The target is phosphopantetheine adenylyltransferase from Bacteroidales.

Target sequence: MQKSPETIQQAEPPKRIALMAGSFDPFTIGHASIVERGLALFDEVVVAVGQHPDKPHTDAGERADAIAAIYSDQPRVRVIVSRQLTADTAREVGARFLLRGVRSVRDFEYERDMADVNRELGEGLETVLLTALPHLSAVSSSVVRDIASYGKDVSQYLPQPSSAQSTSATDNGIR

Starting binder sequence: MELTEDEEYERQREALIAEYGAQIDRRFGELREKKRRQGKLTPATRARLQRLFDIAEAALPLPEPN

Backbone model:
Amino acid sequence: MQKSPETIQQAEPPKRIALMAGSFDPFTIGHASIVERGLALFDEVVVAVGQHPDKPHTDAGERADAIAAIYSDQPRVRVIVSRQLTADTAREVGARFLLRGVRSVRDFEYERDMADVNRELGEGLETVLLTALPHLSAVSSSVVRDIASYGKDVSQYLPQPSSAQSTSATDNGIR
Amino acid sequence: MELTEDEEYERQREALIAEYGAQIDRRFGELREKKRRQGKLTPATRARLQRLFDIAEAALPLPEPN
Repeated sequence: MQKSPETIQQAEPPKRIALMAGSFDPFTIGHASIVERGLALFDEVVVAVGQHPDKPHTDAGERADAIAAIYSDQPRVRVIVSRQLTADTAREVGARFLLRGVRSVRDFEYERDMADVNRELGEGLETVLLTALPHLSAVSSSVVRDIASYGKDVSQYLPQPSSAQSTSATDNGIR
Repeated sequence: MELTEDEEYERQREALIAEYGAQIDRRFGELREKKRRQGKLTPATRARLQRLFDIAEAALPLPEPN
């Protein structure tokens, strides 16, 4: 059996792009943990901001801009707005993986069902689930919104924009 | 034509549900047709696709935060 080495020109393996979809209202340190850990597994993470019909929301463009500011110096993170099904957004951006966090057995049961749906709709689209770190398992957008509704400061649950950290050290950052 | 905050919330909610519902219907219709053309729309495959459709409609197949 003689097969000439037709691959002697080195081809890079396809990029492993993961799509992390959600409402992110707001984007929390829990979400940031999943993005950061995802960058150890994938070449890119695309954060797709959408609108969930059963949740209060601000403008998706504003939420996407806030997330993009967090990752302005991280070229492996891209932030988009989407009103499509997750599987269609994944195809559009070239993602072969979905990235999700799980904090509970109920999260896992939901994600298992959706992984089956998205694998079928996305023609082999696979879902990667990361368990929340112990100190972040109670952090969610709904919990943050609930705490804020009592007038409490929620800044400890929110990642800081890179430029805002630098600006906050100046008079322009001190109001 | 003024809407209260509750009426505006319900209007937005219903519109989003309808928008995503239409996308689910279209994509599963396309998927069934693809399986039919490939000669792969067996009774078992049809049942499996119906189960996945029911999951997508009943669960929240929409983007949500972790």

All structures and binding effects described here were computed, and none was measured.

## Design 1: E64P

Making E64P in the starting binder sent predicted binding sharply down. E64, in the binder's C-terminal loop, had only grazed the target's H52 and K55, and with proline the binder had no reliable pose. Such light contacts hardly explain the loss, though proline may have restricted the shapes the loop could take.

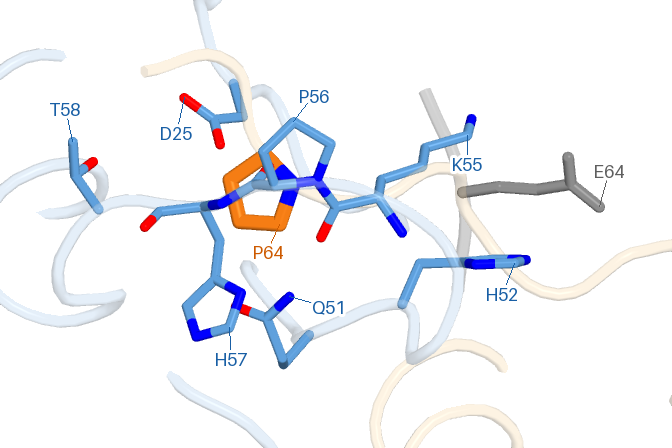
E64P overlaid on the earlier pose near target H52 and K55, with the old side chain gray, the new one orange and target residues blue. Dashes in these pictures mark polar contacts in a single prediction; some don't hold up in repeat predictions, and the text doesn't count them.

## Design 2: I55P

The I55P variant looked like a far worse binder in the predictions than the working design, still the starting sequence. I55, in the binder's second helix, had rested against target D113 and V117, and the variant found no convincing placement. Proline cannot donate a backbone hydrogen bond, so it probably disturbed the helix as well as removing a hydrophobic contact.

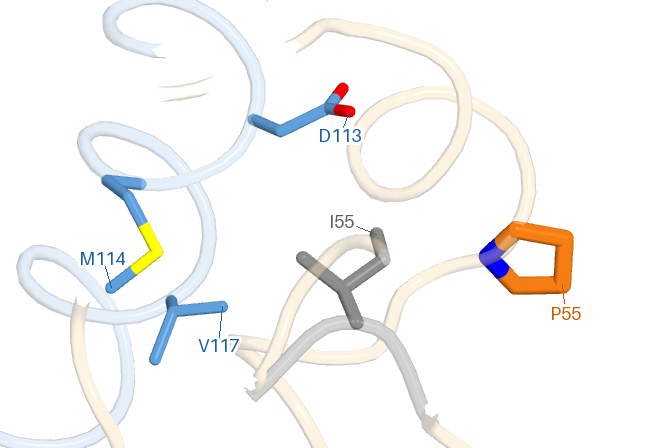
I55P overlaid on the earlier pose, beside target D113, M114 and V117.

## Design 3: Y20L

Against the target, Y20L was predicted to perform far worse than the working design. Y20, in the binder's first helix, had lain against target R83, and with leucine the pose became uncertain. A flat aromatic ring can cover an arginine side chain in a way that the shorter, branched leucine probably could not.

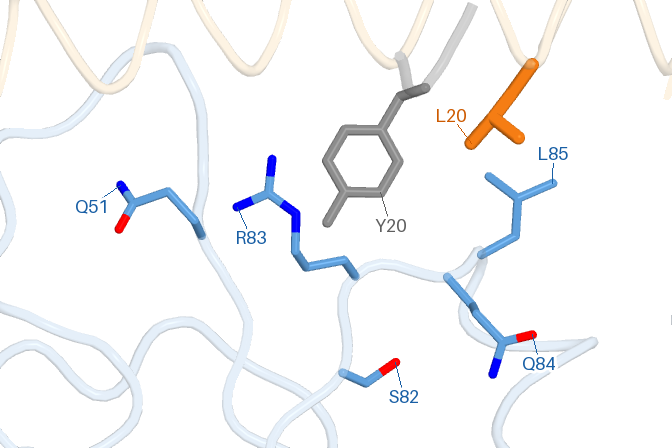
Y20L overlaid on the earlier pose, near target Q51, R83, Q84 and L85.

## Design 4: K35Y

The computed affinity of K35Y came out ahead of the working design's. In the first helix, K35 had scarcely reached target E120, whereas tyrosine both packed against it and hydrogen-bonded to it. Elsewhere, binder Y9 gained contact with target D54, and binder L31 with target L121. Although lysine's charge complements glutamate, a rigid ring with a hydroxyl apparently made the steadier partner. This variant became the working design.

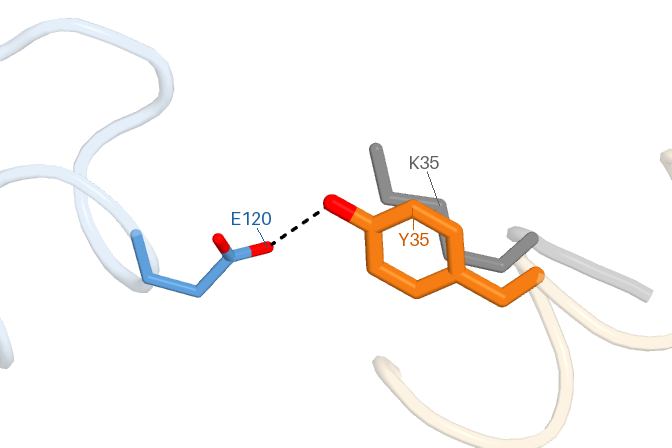
K35Y beside target E120.

## Design 5: R13L+I55V+A56L+E64A

With R13L+I55V+A56L+E64A, modelled binding fell steeply. Binder R13 had packed against target P53, I55 against D113 and V117, A56 against V117, and E64 against H52. The variant had no dependable pose. Leucine may have crowded the space alanine occupied, while the smaller residues at 55 and 64 may have left gaps, but no single swap could be blamed.

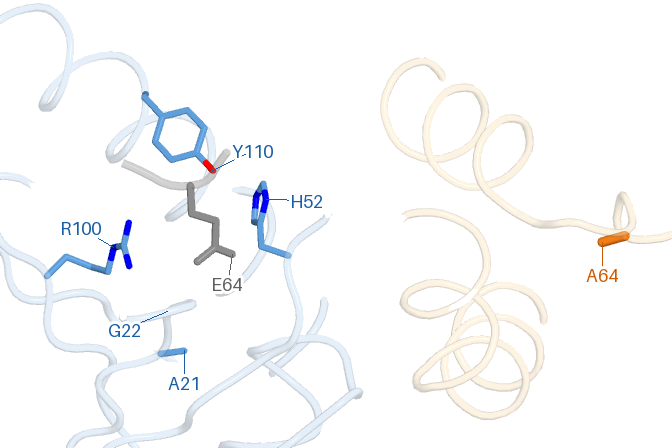
E64A overlaid on the earlier pose, near target G22, H52, R100 and Y110.

## Design 6: E19R+Y20Q+L49A+P63S

The E19R+Y20Q+L49A+P63S variant looked like a much weaker binder in the model than the working design. Binder E19 had formed a salt bridge with target R83, Y20 had packed on that arginine, L49 had leaned on target E120, and P63 had brushed target H52 and D54. No trustworthy pose remained. Placing a positive charge by R83 while removing the ring was a plausible cause, consistent with Y20L, though the other swaps may have contributed.

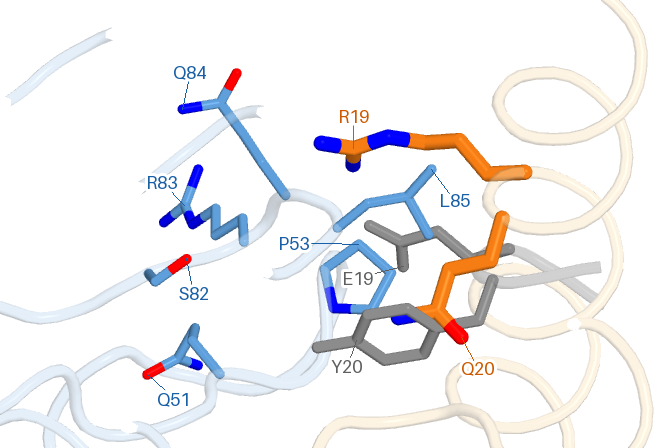
Y20Q and E19R near target Q51, P53, R83 and L85.

## Design 7: R48Q

In the predictions, R48Q performed on par with the working design. R48, in the second helix, had formed a salt bridge with target E120, and glutamine made no lasting contact. Binder R26 gained a salt bridge with target D88, while binder Y9 lost its packing on target D54. The bridge from position 48 seemed dispensable, perhaps because other binder residues still surrounded E120. The swap was not kept.

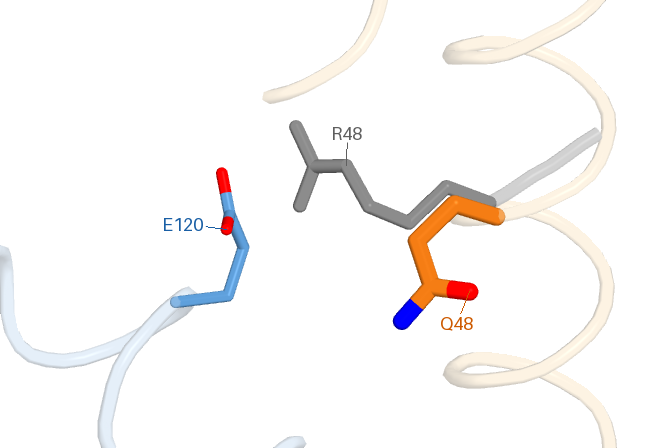
R48Q beside target E120.

## Design 8: K40R+T45E+R46L+L62P

The predicted affinity of K40R+T45E+R46L+L62P came out far behind the working design's. Binder positions 40, 45 and 46 had no steady hold on the target before or after. In the C-terminal loop, L62 had made a backbone hydrogen bond to target H52, which disappeared with proline. That made L62P the likeliest culprit, although the other swaps could have affected the binder's own fold.

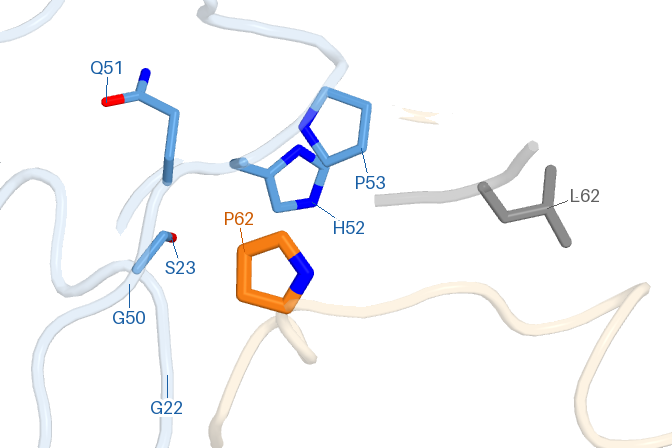
L62P near target S23, Q51, H52 and P53, with the old binder overlaid on the new pose.

## Design 9: A18E

Making A18E left predicted binding about where it was. Neither alanine nor glutamate at this first-helix position engaged the target, which probably explains why the added charge mattered little. Binder Y9 again lost its packing on target D54 without evident cost. The working design stayed as it was.

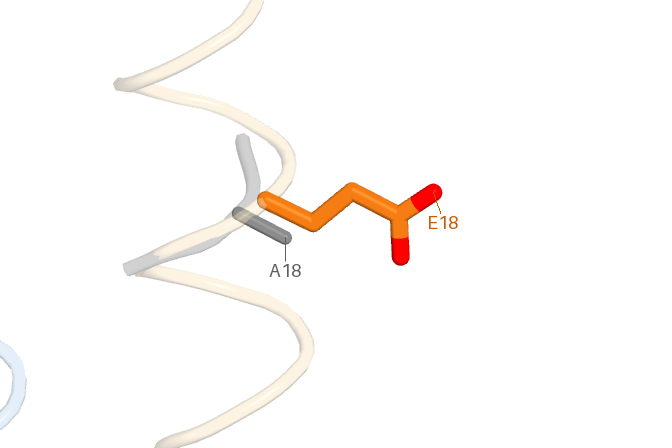
A18E, with no target residue close enough to be drawn.

## Design 10: Y20F

The Y20F variant looked like neither a better nor a worse binder in the model than the working design. Phenylalanine preserved tyrosine's packing on target R83 and also reached target Q84. Set beside Y20L, this suggested that the aromatic ring mattered and the hydroxyl was optional. Tyrosine was retained.

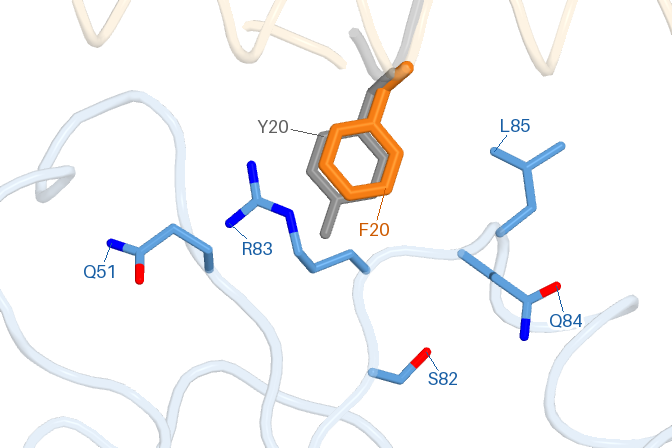
Y20F near target R83, Q84 and L85.

## Design 11: E14Q+R46E+P61Y+N66D

Against the target, E14Q+R46E+P61Y+N66D was predicted to perform better than the working design. Binder positions 14, 46 and 61 made no persistent target contact in either form. The terminal N66 had only skimmed target H31, G101 and R103. Aspartate there hydrogen-bonded through its backbone to target H31 and S141, packed against S141 and S142, hydrogen-bonded to S142, and formed a salt bridge with R145.

Serines and an arginine are natural partners for a carboxylate, so firmer anchoring of the tail was a plausible explanation, but N66D was not tested alone. All four swaps entered the working design.

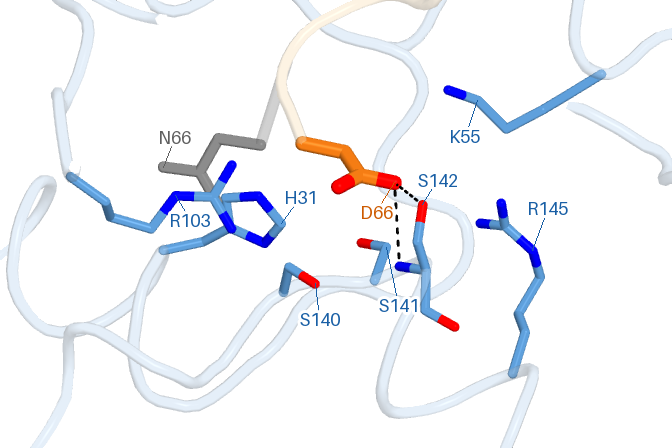
N66D among target H31, S141, S142 and R145.

## Design 12: Q23M+F28Y+L31E+P63S

The computed affinity of Q23M+F28Y+L31E+P63S came out behind that of the new working design. Binder Q23 had hydrogen-bonded to the backbone of target R83 and L85, whereas methionine only packed against Q84 and L85. Binder F28 lost its contact with target L121 on becoming tyrosine, and L31E replaced packing on target E120 with a nearby like charge. Position 63 stayed marginal.

Binder R27 also lost packing on target D88, while binder F53 reached target L121 and binder A59 formed a backbone hydrogen bond to target H52. These gains apparently did not offset the lost bonds and likely repulsion.

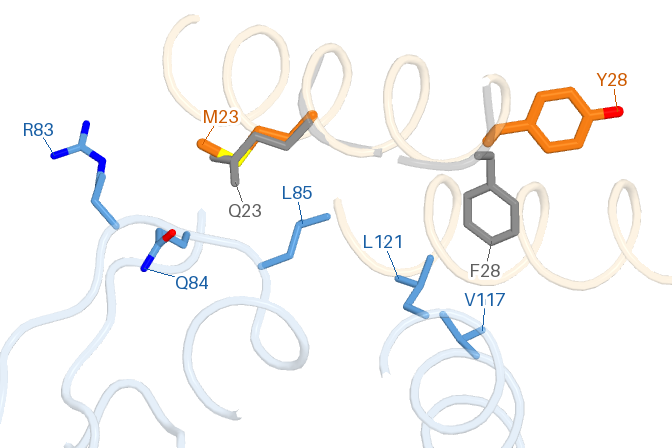
Q23M and F28Y near target R83, Q84, L85 and L121.

## Design 13: I17M+L31M+L52V+E64D

With I17M+L31M+L52V+E64D, predicted binding dropped a long way. Binder position 17 still packed on target P53, but methionine at 31 only grazed target E120 and L121. Binder L52 had spanned target D116, V117 and E120, while the shorter valine reached only V117. Aspartate at 64 kept glutamate's contacts with target H52, K55 and the S23 side chain, but lost the hydrogen bond to the S23 backbone.

Packing also disappeared between binder Q12, R27 and Y35 and target P56, D88 and E120, respectively. Thinner coverage around E120 may have mattered most, though the swaps were not separated.

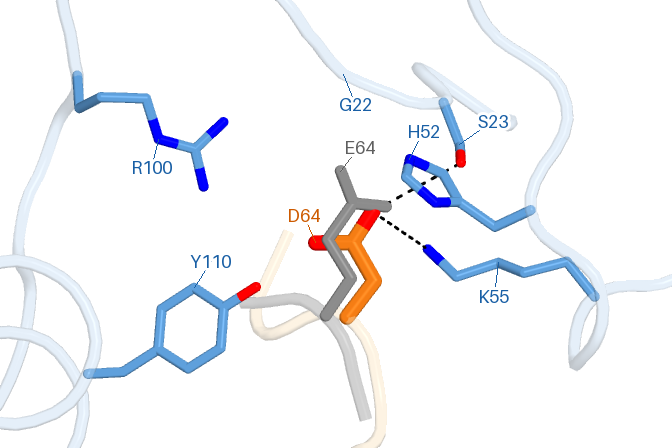
E64D near target S23, H52 and K55.

## Design 14: A18E+Q38E+E57M+D66N

In the model, A18E+Q38E+E57M+D66N looked about as good a binder as the working design. Binder positions 18, 38 and 57 remained without stable target contacts. Asparagine at 66 gave up the salt bridge with target R145 but hydrogen-bonded to H31, S140 and the backbone of S141 and S142. Binder Y9 lost a hydrogen bond to the backbone of target D54. The tail evidently could settle here without the charged side chain, weakening the case that N66D alone drove the earlier gain. None of these swaps was kept.

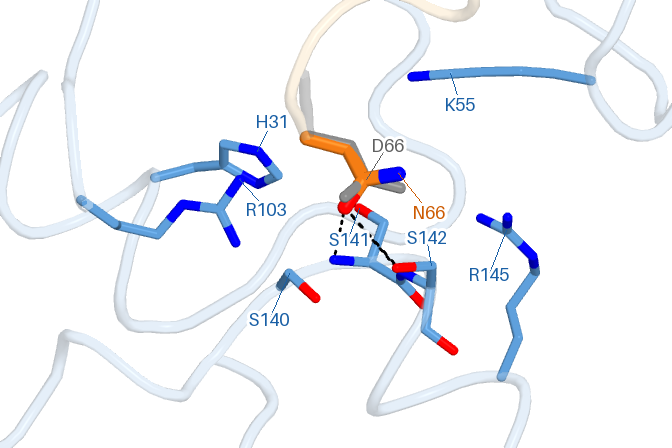
D66N among target H31, S140, S141, S142 and R145.

## Design 15: D66W

Against the target, D66W was computed to perform on par with the working design. Tryptophan kept the backbone hydrogen bond to target H31 but exchanged the contacts with S141, S142 and R145 for packing on G30, H31, I34, G101 and R103. Binder E64 gained packing on target S23, and binder P65 lost a backbone hydrogen bond to target R100. Broad packing seemed to compensate for the lost polar bonds, and aspartate stayed.

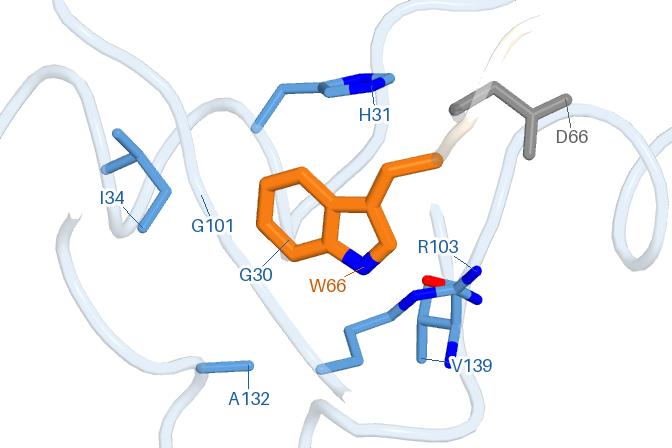
D66W among target G30, H31, I34, G101 and R103.

## What the predictions favored

The best design overall was design 11, carrying E14Q+K35Y+R46E+P61Y+N66D. It had a confidently modelled interface and was predicted to bind far better than the starting binder.

Final binder sequence: MELTEDEEYERQRQALIAEYGAQIDRRFGELREKYRRQGKLTPATEARLQRLFDIAEAALYLPEPD

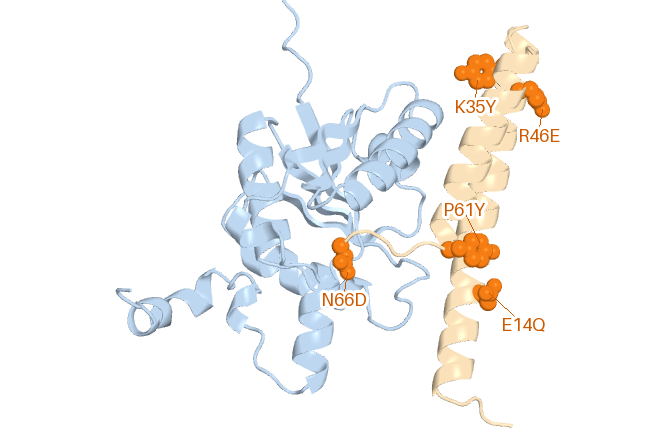
The whole final complex, with the target pale blue, the binder pale orange and side chains that differ from the start as orange spheres.

Along the binder's first helix, the predictions favored an aromatic ring at 20 against target R83 and tyrosine at 35 against target E120. The best model also paired acidic E19 with target R83, Q23 with the nearby target backbone, and R27 with target D88, while binder R13, L16 and I17 covered target P53. Hydrophobic binder residues at 28, 31, 49, 52, 55 and 56 lined the target helix from D113 to L121, although the evidence for keeping them came mostly from combined swaps.

In the binder's tail, the predictions favored keeping glutamate at 64 near target S23, H52 and K55. Position 66 accepted aspartate, asparagine or tryptophan, and the salt bridge from 48 appeared optional. They argued against proline at 55 or 64 and against leucine at 20. Less certainly, they disfavored proline at 62, smaller side chains at 49 and 52, and like charges facing target R83 or E120.